Interviewer: The site we're discussing has a tryptophan sitting out on a loop, with leucines and tyrosines elsewhere on the same surface. The target is an amidase domain-containing protein from Lactobacillus, possibly just one domain of it, and the binder is a 64-residue minibinder.

Target sequence: MKAGDILVCYGTSSSSNSIPNHVGHAAIASSSSHILEMPNIWSHATHVGKASWFAKHTKGKDYVAVYRVKKHPHYAEDAAGYAYHDMYINNNPKYLLSPNLYDRTTSYCSKYVYCAWYYGATKDSVKHYNTGHYVLPHSFIGNWKGSFVASYVYKVTEY

Starting binder: GADELLERLKKFRKRTKDKYIKKLLKIFIKDLEKNREKAEEYYEILKDDPNFEKTVTIIVAIAY

Co-folded model of the target and the binder:
């Protein structure tokens, strides 16, 4: 795990196949050892150690897919720095599923990741995930092309 | 305000056929009933949304 990695959580055994509601959760690595996330509707951002976080998100058939911008490690570090300093420390956003992707006073799991890259590094890493109003955790999954775009590197099934 | 949103959410939950979304809507309604301020914030987001049911579905899927 490296700073800036996009972490996508979801279960592989859902009883529902009809909607994207089982796409899980998204977070961003602040470093090789810590993770930033918006964990639930009552929360602000939290900064947690990777061991406890991965253990929580790999129970049963759950797994974490790791996405990385490999060609631009400095941009990944800038995104992680923005996520920590500007968002976690300074903005301290409250959880709200607002349709405004660019207001940093409120956030949610996938928007936190989106804003960290959009403002901290380059919009070219994330602009293709924008559906107009919302970014889904599911939006980060795929074979998107571009030197600034994150690609799959590995999954974590146990920890 | 908040009461109008809660009424709309309860009606949506009653007619929703997807058991998972129905469960999440129940949780969301209960959470908003516990926090009037948060209910007013979601009312302002949703009051003029032309795709209310789709947007609420996205909200509960991400939130929980």
């Amino acid at each position: 795990m490296k700073a800036g990695d996009i972490l996508v959580c979801y279960g592989t055994s859902s009883s529902s196949n009809s909607i994207p509601n089982h796409v899980g959760h998204a977070a961003i690595a602040s470093s090789s050892s810590h993770i930033l996330e918006m964990p639930n509707i009552w929360s602000h951002a939290t900064h947690v150690g990777k061991a406890s976080w991965f253990a929580k998100h790999t129970k049963g058939k759950d797994y974490v897919a790791v996405y990385r911008v490999k060609k631009h490690p400095h941009y990944a570090e800038d995104a992680a720095g923005y996520a920590y300093h500007d968002m976690y420390i300074n903005n301290n956003p409250k959880y709200l599923l607002s349709p405004n992707l660019y207001d940093r006073t409120t956030s949610y799991c996938s928007k936190y990741v989106y804003c960290a890259w959009y403002y901290g590094a380059t919009k070219d890493s994330v602009k293709h995930y924008n559906t107009g109003h919302y970014v889904l955790p599911h939006s980060f999954i795929g074979n998107w092309k571009g030197s600034f775009v994150a690609s799959y590197v590995y999954k974590v099934t146990e920890y | 305000g908040a009461d109008e949103l809660l009424e709309r959410l309860k009606k949506f939950r009653k007619r929703t056929k997807d058991k998972y979304i129905k469960k999440l809507l129940k949780i969301f309604i209960k959470d908003l009933e516990k926090n009037r301020e948060k209910a007013e914030e979601y009312y302002e987001i949703l009051k003029d949304d032309p795709n209310f049911e789709k947007t609420v579905t996205i909200i509960v899927a991400i939130a929980y």

Designer: All the structures here are predictions, and each change in binding comes from a computer's assessment of them, with nothing measured. Every trial makes one substitution in the current lead, the best design so far.

Interviewer: Start with the binder's Thr55 to Ala. What is the effect on affinity?

Designer: Predicted affinity decreases. Thr55, in helix 4, rests against the target's Tyr134, and alanine makes no lasting contact, probably because it is too short. The binder's Leu24 picks up the target's Ile19, but that doesn't compensate.

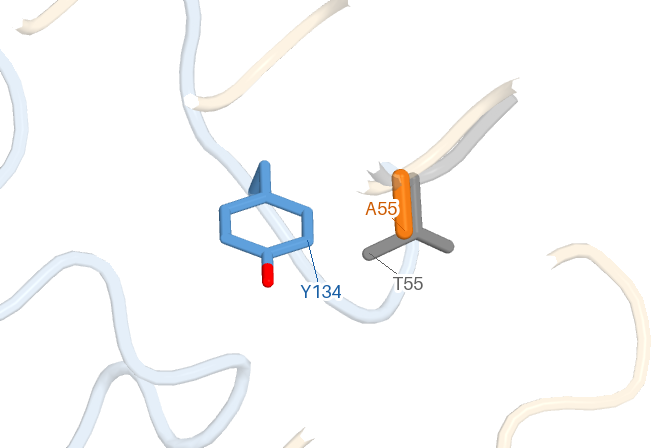
Thr55 to Ala beside the target's Tyr134, with the old side chain gray, the new one orange and target residues blue. The close-ups each come from a single predicted structure, whose polar contacts are dashed; the discussion ignores those that don't recur across predictions.

Interviewer: Does Ile59 to Arg help or hurt?

Designer: It hurts badly in the prediction. Ile59, also in helix 4, lies against the target's Leu97. With arginine, no reliable binding arrangement emerges. A long, charged side chain is presumably a poor partner for that greasy leucine.

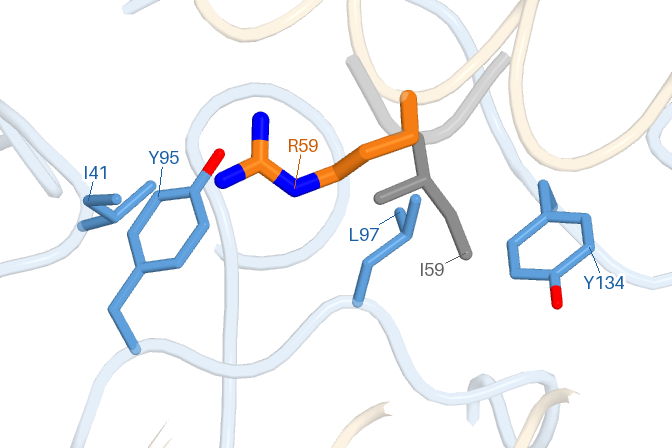
Ile59 to Arg with the target's Ile41, Tyr95, Leu97 and Tyr134.

Interviewer: Is the Ile62 to Lys version a better binder than the current lead?

Designer: No, it's predicted to be far poorer. Further along helix 4, Ile62 nestles among the target's Leu97, Tyr108 and Leu136. The lysine version can't be placed with confidence, plausibly because taking a charge out of water into those hydrophobic surroundings is costly.

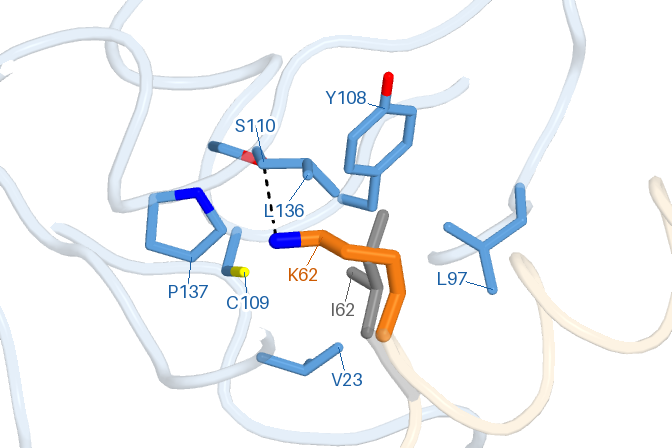
Ile62 to Lys among target residues including Leu97, Tyr108 and Leu136.

Interviewer: Tell me plainly whether Lys38 to Met helps or harms binding.

Designer: It helps, as modelled. Lys38, in helix 3, hydrogen-bonds to the backbone of the target's Tyr95. Methionine gives that up and settles against the target's Ile41 and Trp42, the loop tryptophan. The binder's Phe28 also gains contact with Ile41, while its Asp31 loses it. A flexible, nonpolar chain seems to suit this patch better than a charged one. The Met38 design becomes the current lead.

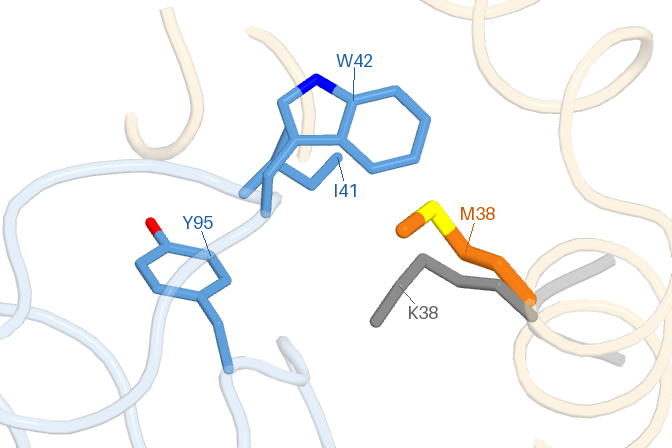
Lys38 to Met with the target's Ile41, Trp42 and Tyr95.

Interviewer: Suppose someone swaps Asn35 to Leu. Is that an upgrade?

Designer: No, a large predicted downgrade. Both side chains touch the target's Trp42, and the binder's Glu41 even adds a contact with the target's Leu96, so the contacts don't explain it. Position 35 is in the loop between helices 2 and 3, and asparagine may support a backbone turn that leucine adopts less easily.

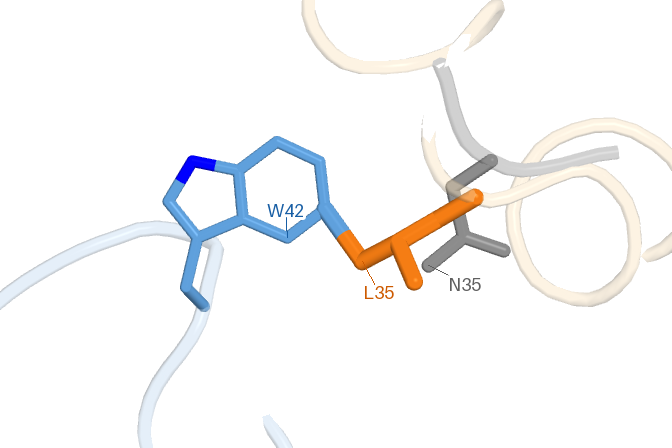
Asn35 to Leu beside the target's Trp42.

Interviewer: How does Tyr42 to Met in the binder affect affinity?

Designer: Computed affinity falls steeply. Tyr42, in helix 3, leans on the target's Leu96 and Leu97 and hydrogen-bonds to the Leu97 backbone. Methionine yields no trustworthy complex. It is hydrophobic, but lacks both the ring and the hydroxyl, and this trial can't separate those losses.

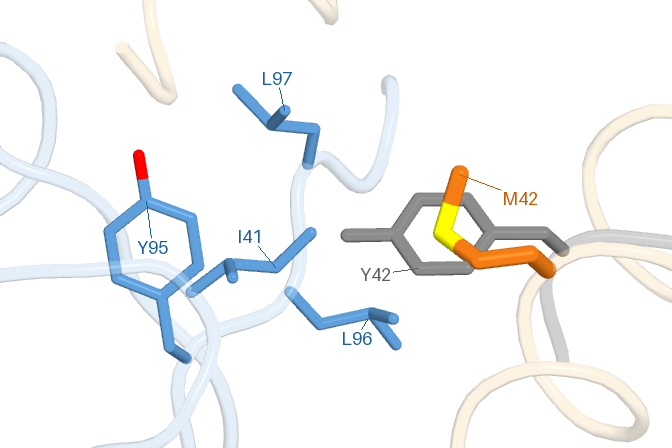
Tyr42 to Met with the target's Ile41, Tyr95, Leu96 and Leu97.

Interviewer: And Lys34 to Arg, help or hurt?

Designer: Neither, in the prediction. Lys34, in helix 2, only grazes the target's Trp42, whereas arginine lies against it. Arginine's flat, charged end often pairs well with aromatic rings, but the closer contact brings no evident benefit here, so lysine stays.

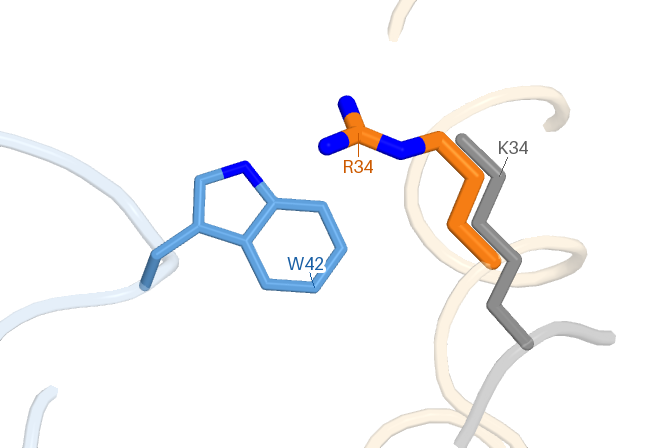
Lys34 to Arg beside the target's Trp42.

Interviewer: Does Ile45 to Val make a better binder than the current lead?

Designer: No, a poorer one by the model's estimate. From helix 3, Ile45 spans the target's Leu96, Ser98 and Pro99. Valine, a carbon shorter, no longer reaches the proline, which likely explains the drop. A new salt bridge from the binder's Glu37 to the target's Lys94 doesn't make up for it.

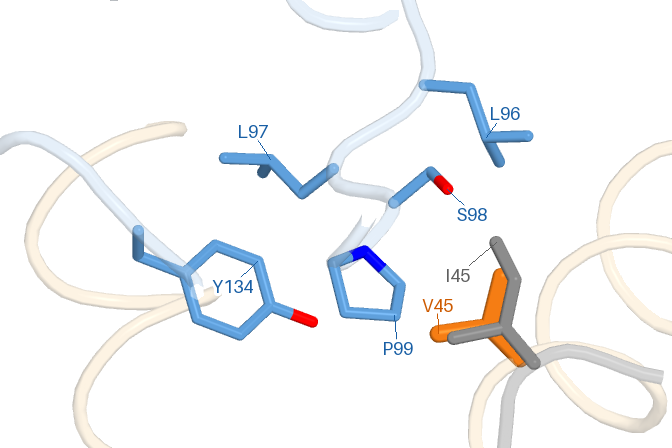
Ile45 to Val with the target's Leu96, Ser98 and Pro99 among the residues drawn.

Interviewer: In plain terms, does Ile58 to Thr help or harm?

Designer: It's predicted to help. Both residues touch the target's Tyr134 from helix 4, and the binder's Glu41 gains contact with the target's Leu96. That same gain accompanied the leucine at 35, so the contacts offer no clear explanation. Perhaps a smaller, more polar branched side chain sits more comfortably beside the tyrosine. Thr58 joins Met38 in the current lead.

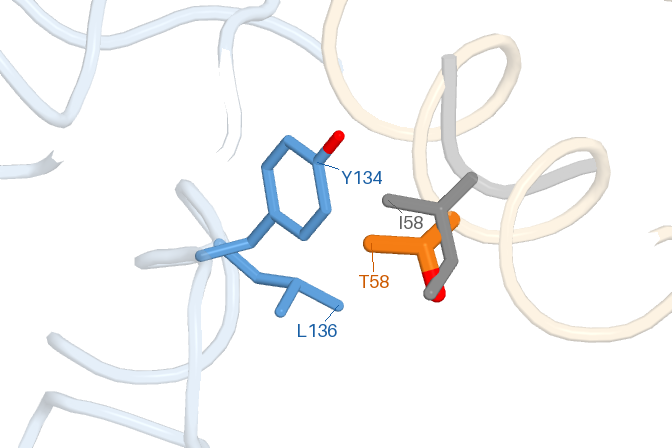
Ile58 to Thr with the target's Tyr134 and Leu136.

Interviewer: Say we change Met38 to Ala. Would that be an upgrade?

Designer: No, a downgrade in predicted binding. Alanine still touches the target's Trp42 but loses its Ile41, and the binder's Lys34 slips off the tryptophan too. Taken with the lysine result, this suggests that shedding the charge is only part of the story, and that position 38 needs enough nonpolar length to cover both target residues.

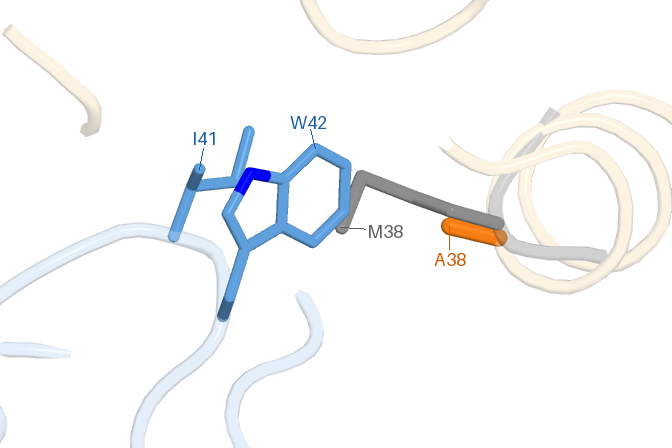
Met38 to Ala with the target's Ile41 and Trp42.

Interviewer: Evaluate the effect of Ile62 to Phe on affinity.

Designer: Modelled affinity drops sharply. In the current lead, Ile62 contacts the target's Leu97, Tyr108, Tyr134, Leu136 and Pro137. Phenylalanine loses Tyr134, keeps the rest and reaches the target's Val23 and Cys109. Touching more doesn't mean fitting better, and the rigid ring may crowd the pocket. Since lysine also fares badly, I infer that both shape and hydrophobicity matter here.

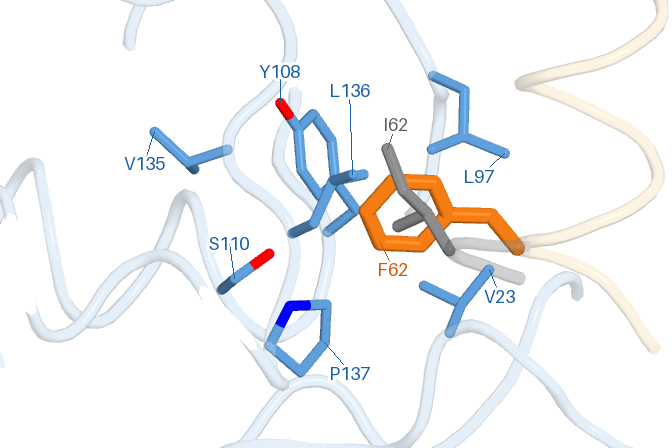
Ile62 to Phe among target residues including Val23, Leu97, Tyr108, Leu136 and Pro137.

Interviewer: Would Leu24 to Ala help or hurt?

Designer: Neither, as far as the model can tell. At this helix 2 position, neither side chain holds a consistent contact with the target, which probably explains the tolerance. The binder's Ala61 newly touches the target's Val23, to no apparent advantage. The current lead keeps its leucine.

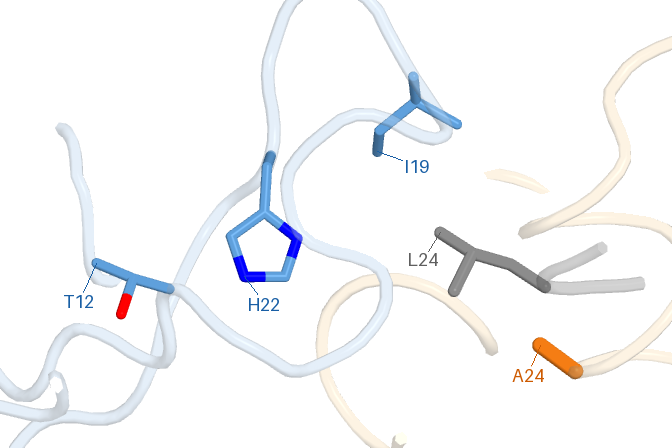
Leu24 to Ala with the target's Thr12, Ile19 and His22.

Interviewer: Is the binder better with Tyr42 to Gly?

Designer: No, it's expected to bind far more poorly, and no dependable bound arrangement appears. Glycine removes the whole side chain that covers the target's Leu96 and Leu97 and bonds to the Leu97 backbone. Its flexibility may also loosen helix 3.

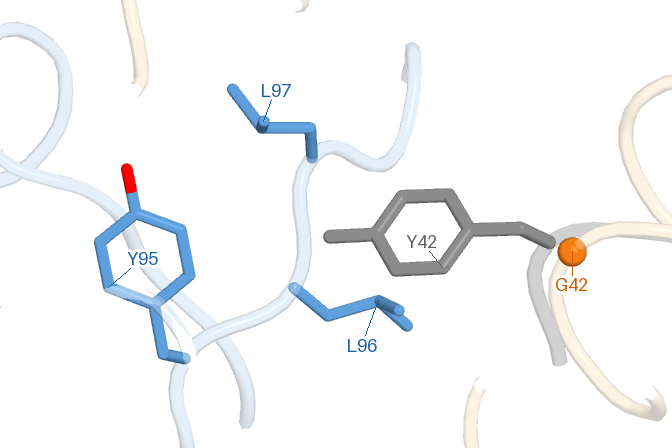
Tyr42 to Gly, laid onto the earlier design's pose, with the target's Tyr95, Leu96 and Leu97.

Interviewer: Give me a straight answer on Tyr42 to Phe. Does it help or harm?

Designer: It harms predicted binding severely. Phenylalanine keeps the ring and lacks only the hydroxyl, yet the model again can't settle on a complex. Methionine, glycine and phenylalanine all lack that group, which points to the hydrogen bond with the target's Leu97 backbone as a key anchor.

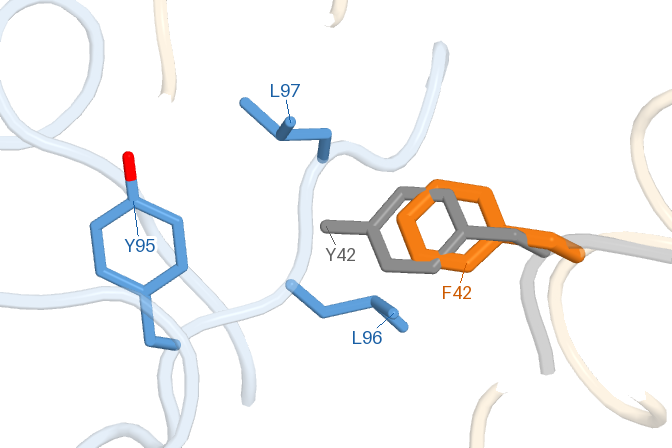
Tyr42 to Phe with the target's Tyr95, Leu96 and Leu97.

Interviewer: Imagine Ala63 to Arg instead. An upgrade?

Designer: No, a major downgrade in the computed binding. Ala63, at the end of helix 4, just brushes the target's Ser13, Ile41, Tyr95 and Leu97. With arginine, the binder's placement becomes uncertain. Light contact with neighbors all around may signal a tight space, with little room for a large, charged group.

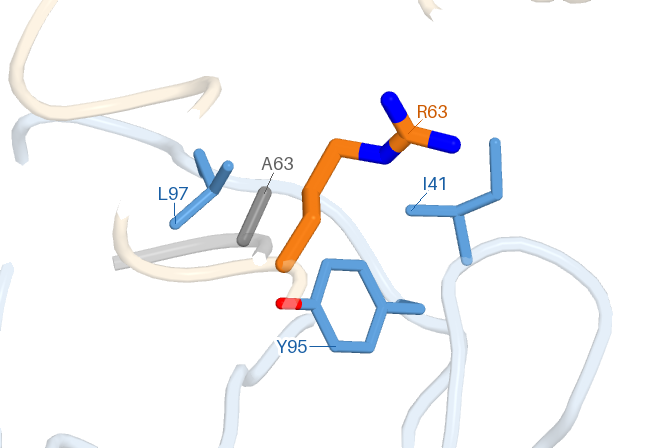
Ala63 to Arg with the target's Ile41, Tyr95 and Leu97.

Interviewer: What does Asp31 to Trp do to affinity?

Designer: Predicted affinity decreases greatly. Asp31, in helix 2, sits against the target's Trp42. A second tryptophan could in principle stack there, but no credible complex results. Its bulk may get in the way, though without a reliable structure that remains a guess.

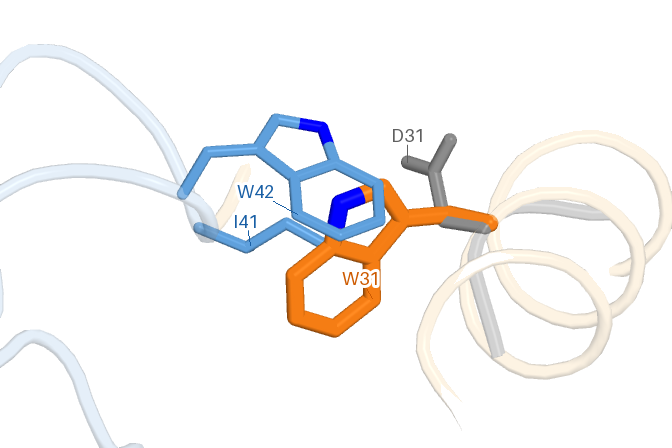
Asp31 to Trp, laid onto the earlier design's pose, with the target's Ile41 and Trp42.

Interviewer: Which design comes out best overall?

Designer: The one carrying Lys38 to Met and Ile58 to Thr. It is predicted to bind far better than the starting design, and its interface is modelled with confidence.

Final binder: GADELLERLKKFRKRTKDKYIKKLLKIFIKDLEKNREMAEEYYEILKDDPNFEKTVTTIVAIAY

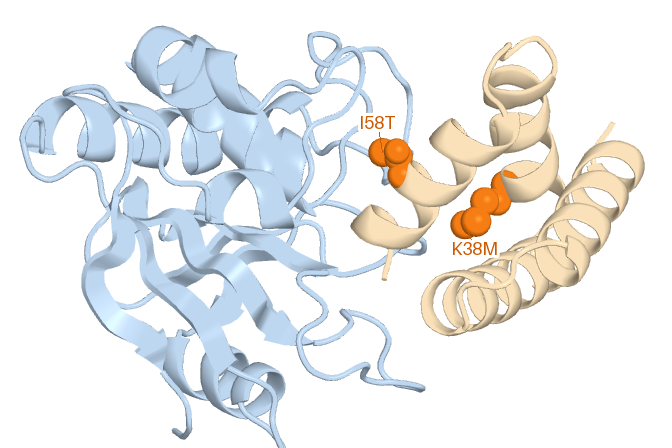
The whole final complex, with the target pale blue, the binder pale orange and the side chains that differ from the start as orange spheres.

Interviewer: So what does this target want from a binder?

Designer: The predictions favor a close hydrophobic fit around the target's Leu97, anchored by a hydrogen bond to its backbone. On the binder, that means tyrosine at 42, hydroxyl included, isoleucine at 59 and 62, and a small alanine at 63. Isoleucine at 45 extends the contact to the target's Pro99.

Against the target's Ile41 and Trp42, they favor a long nonpolar methionine at binder position 38, with Asp31 and Asn35 retained beside the tryptophan. Against the target's Tyr134, they favor threonines at 55 and 58. Positions 24 and 34 tolerate the substitutions tried.

They argue against long, charged side chains at 59, 62 and 63, bulky rings at 31 and 62, leucine in the loop at 35, and trimming 38, 45 or 55 until it no longer reaches its partner on the target.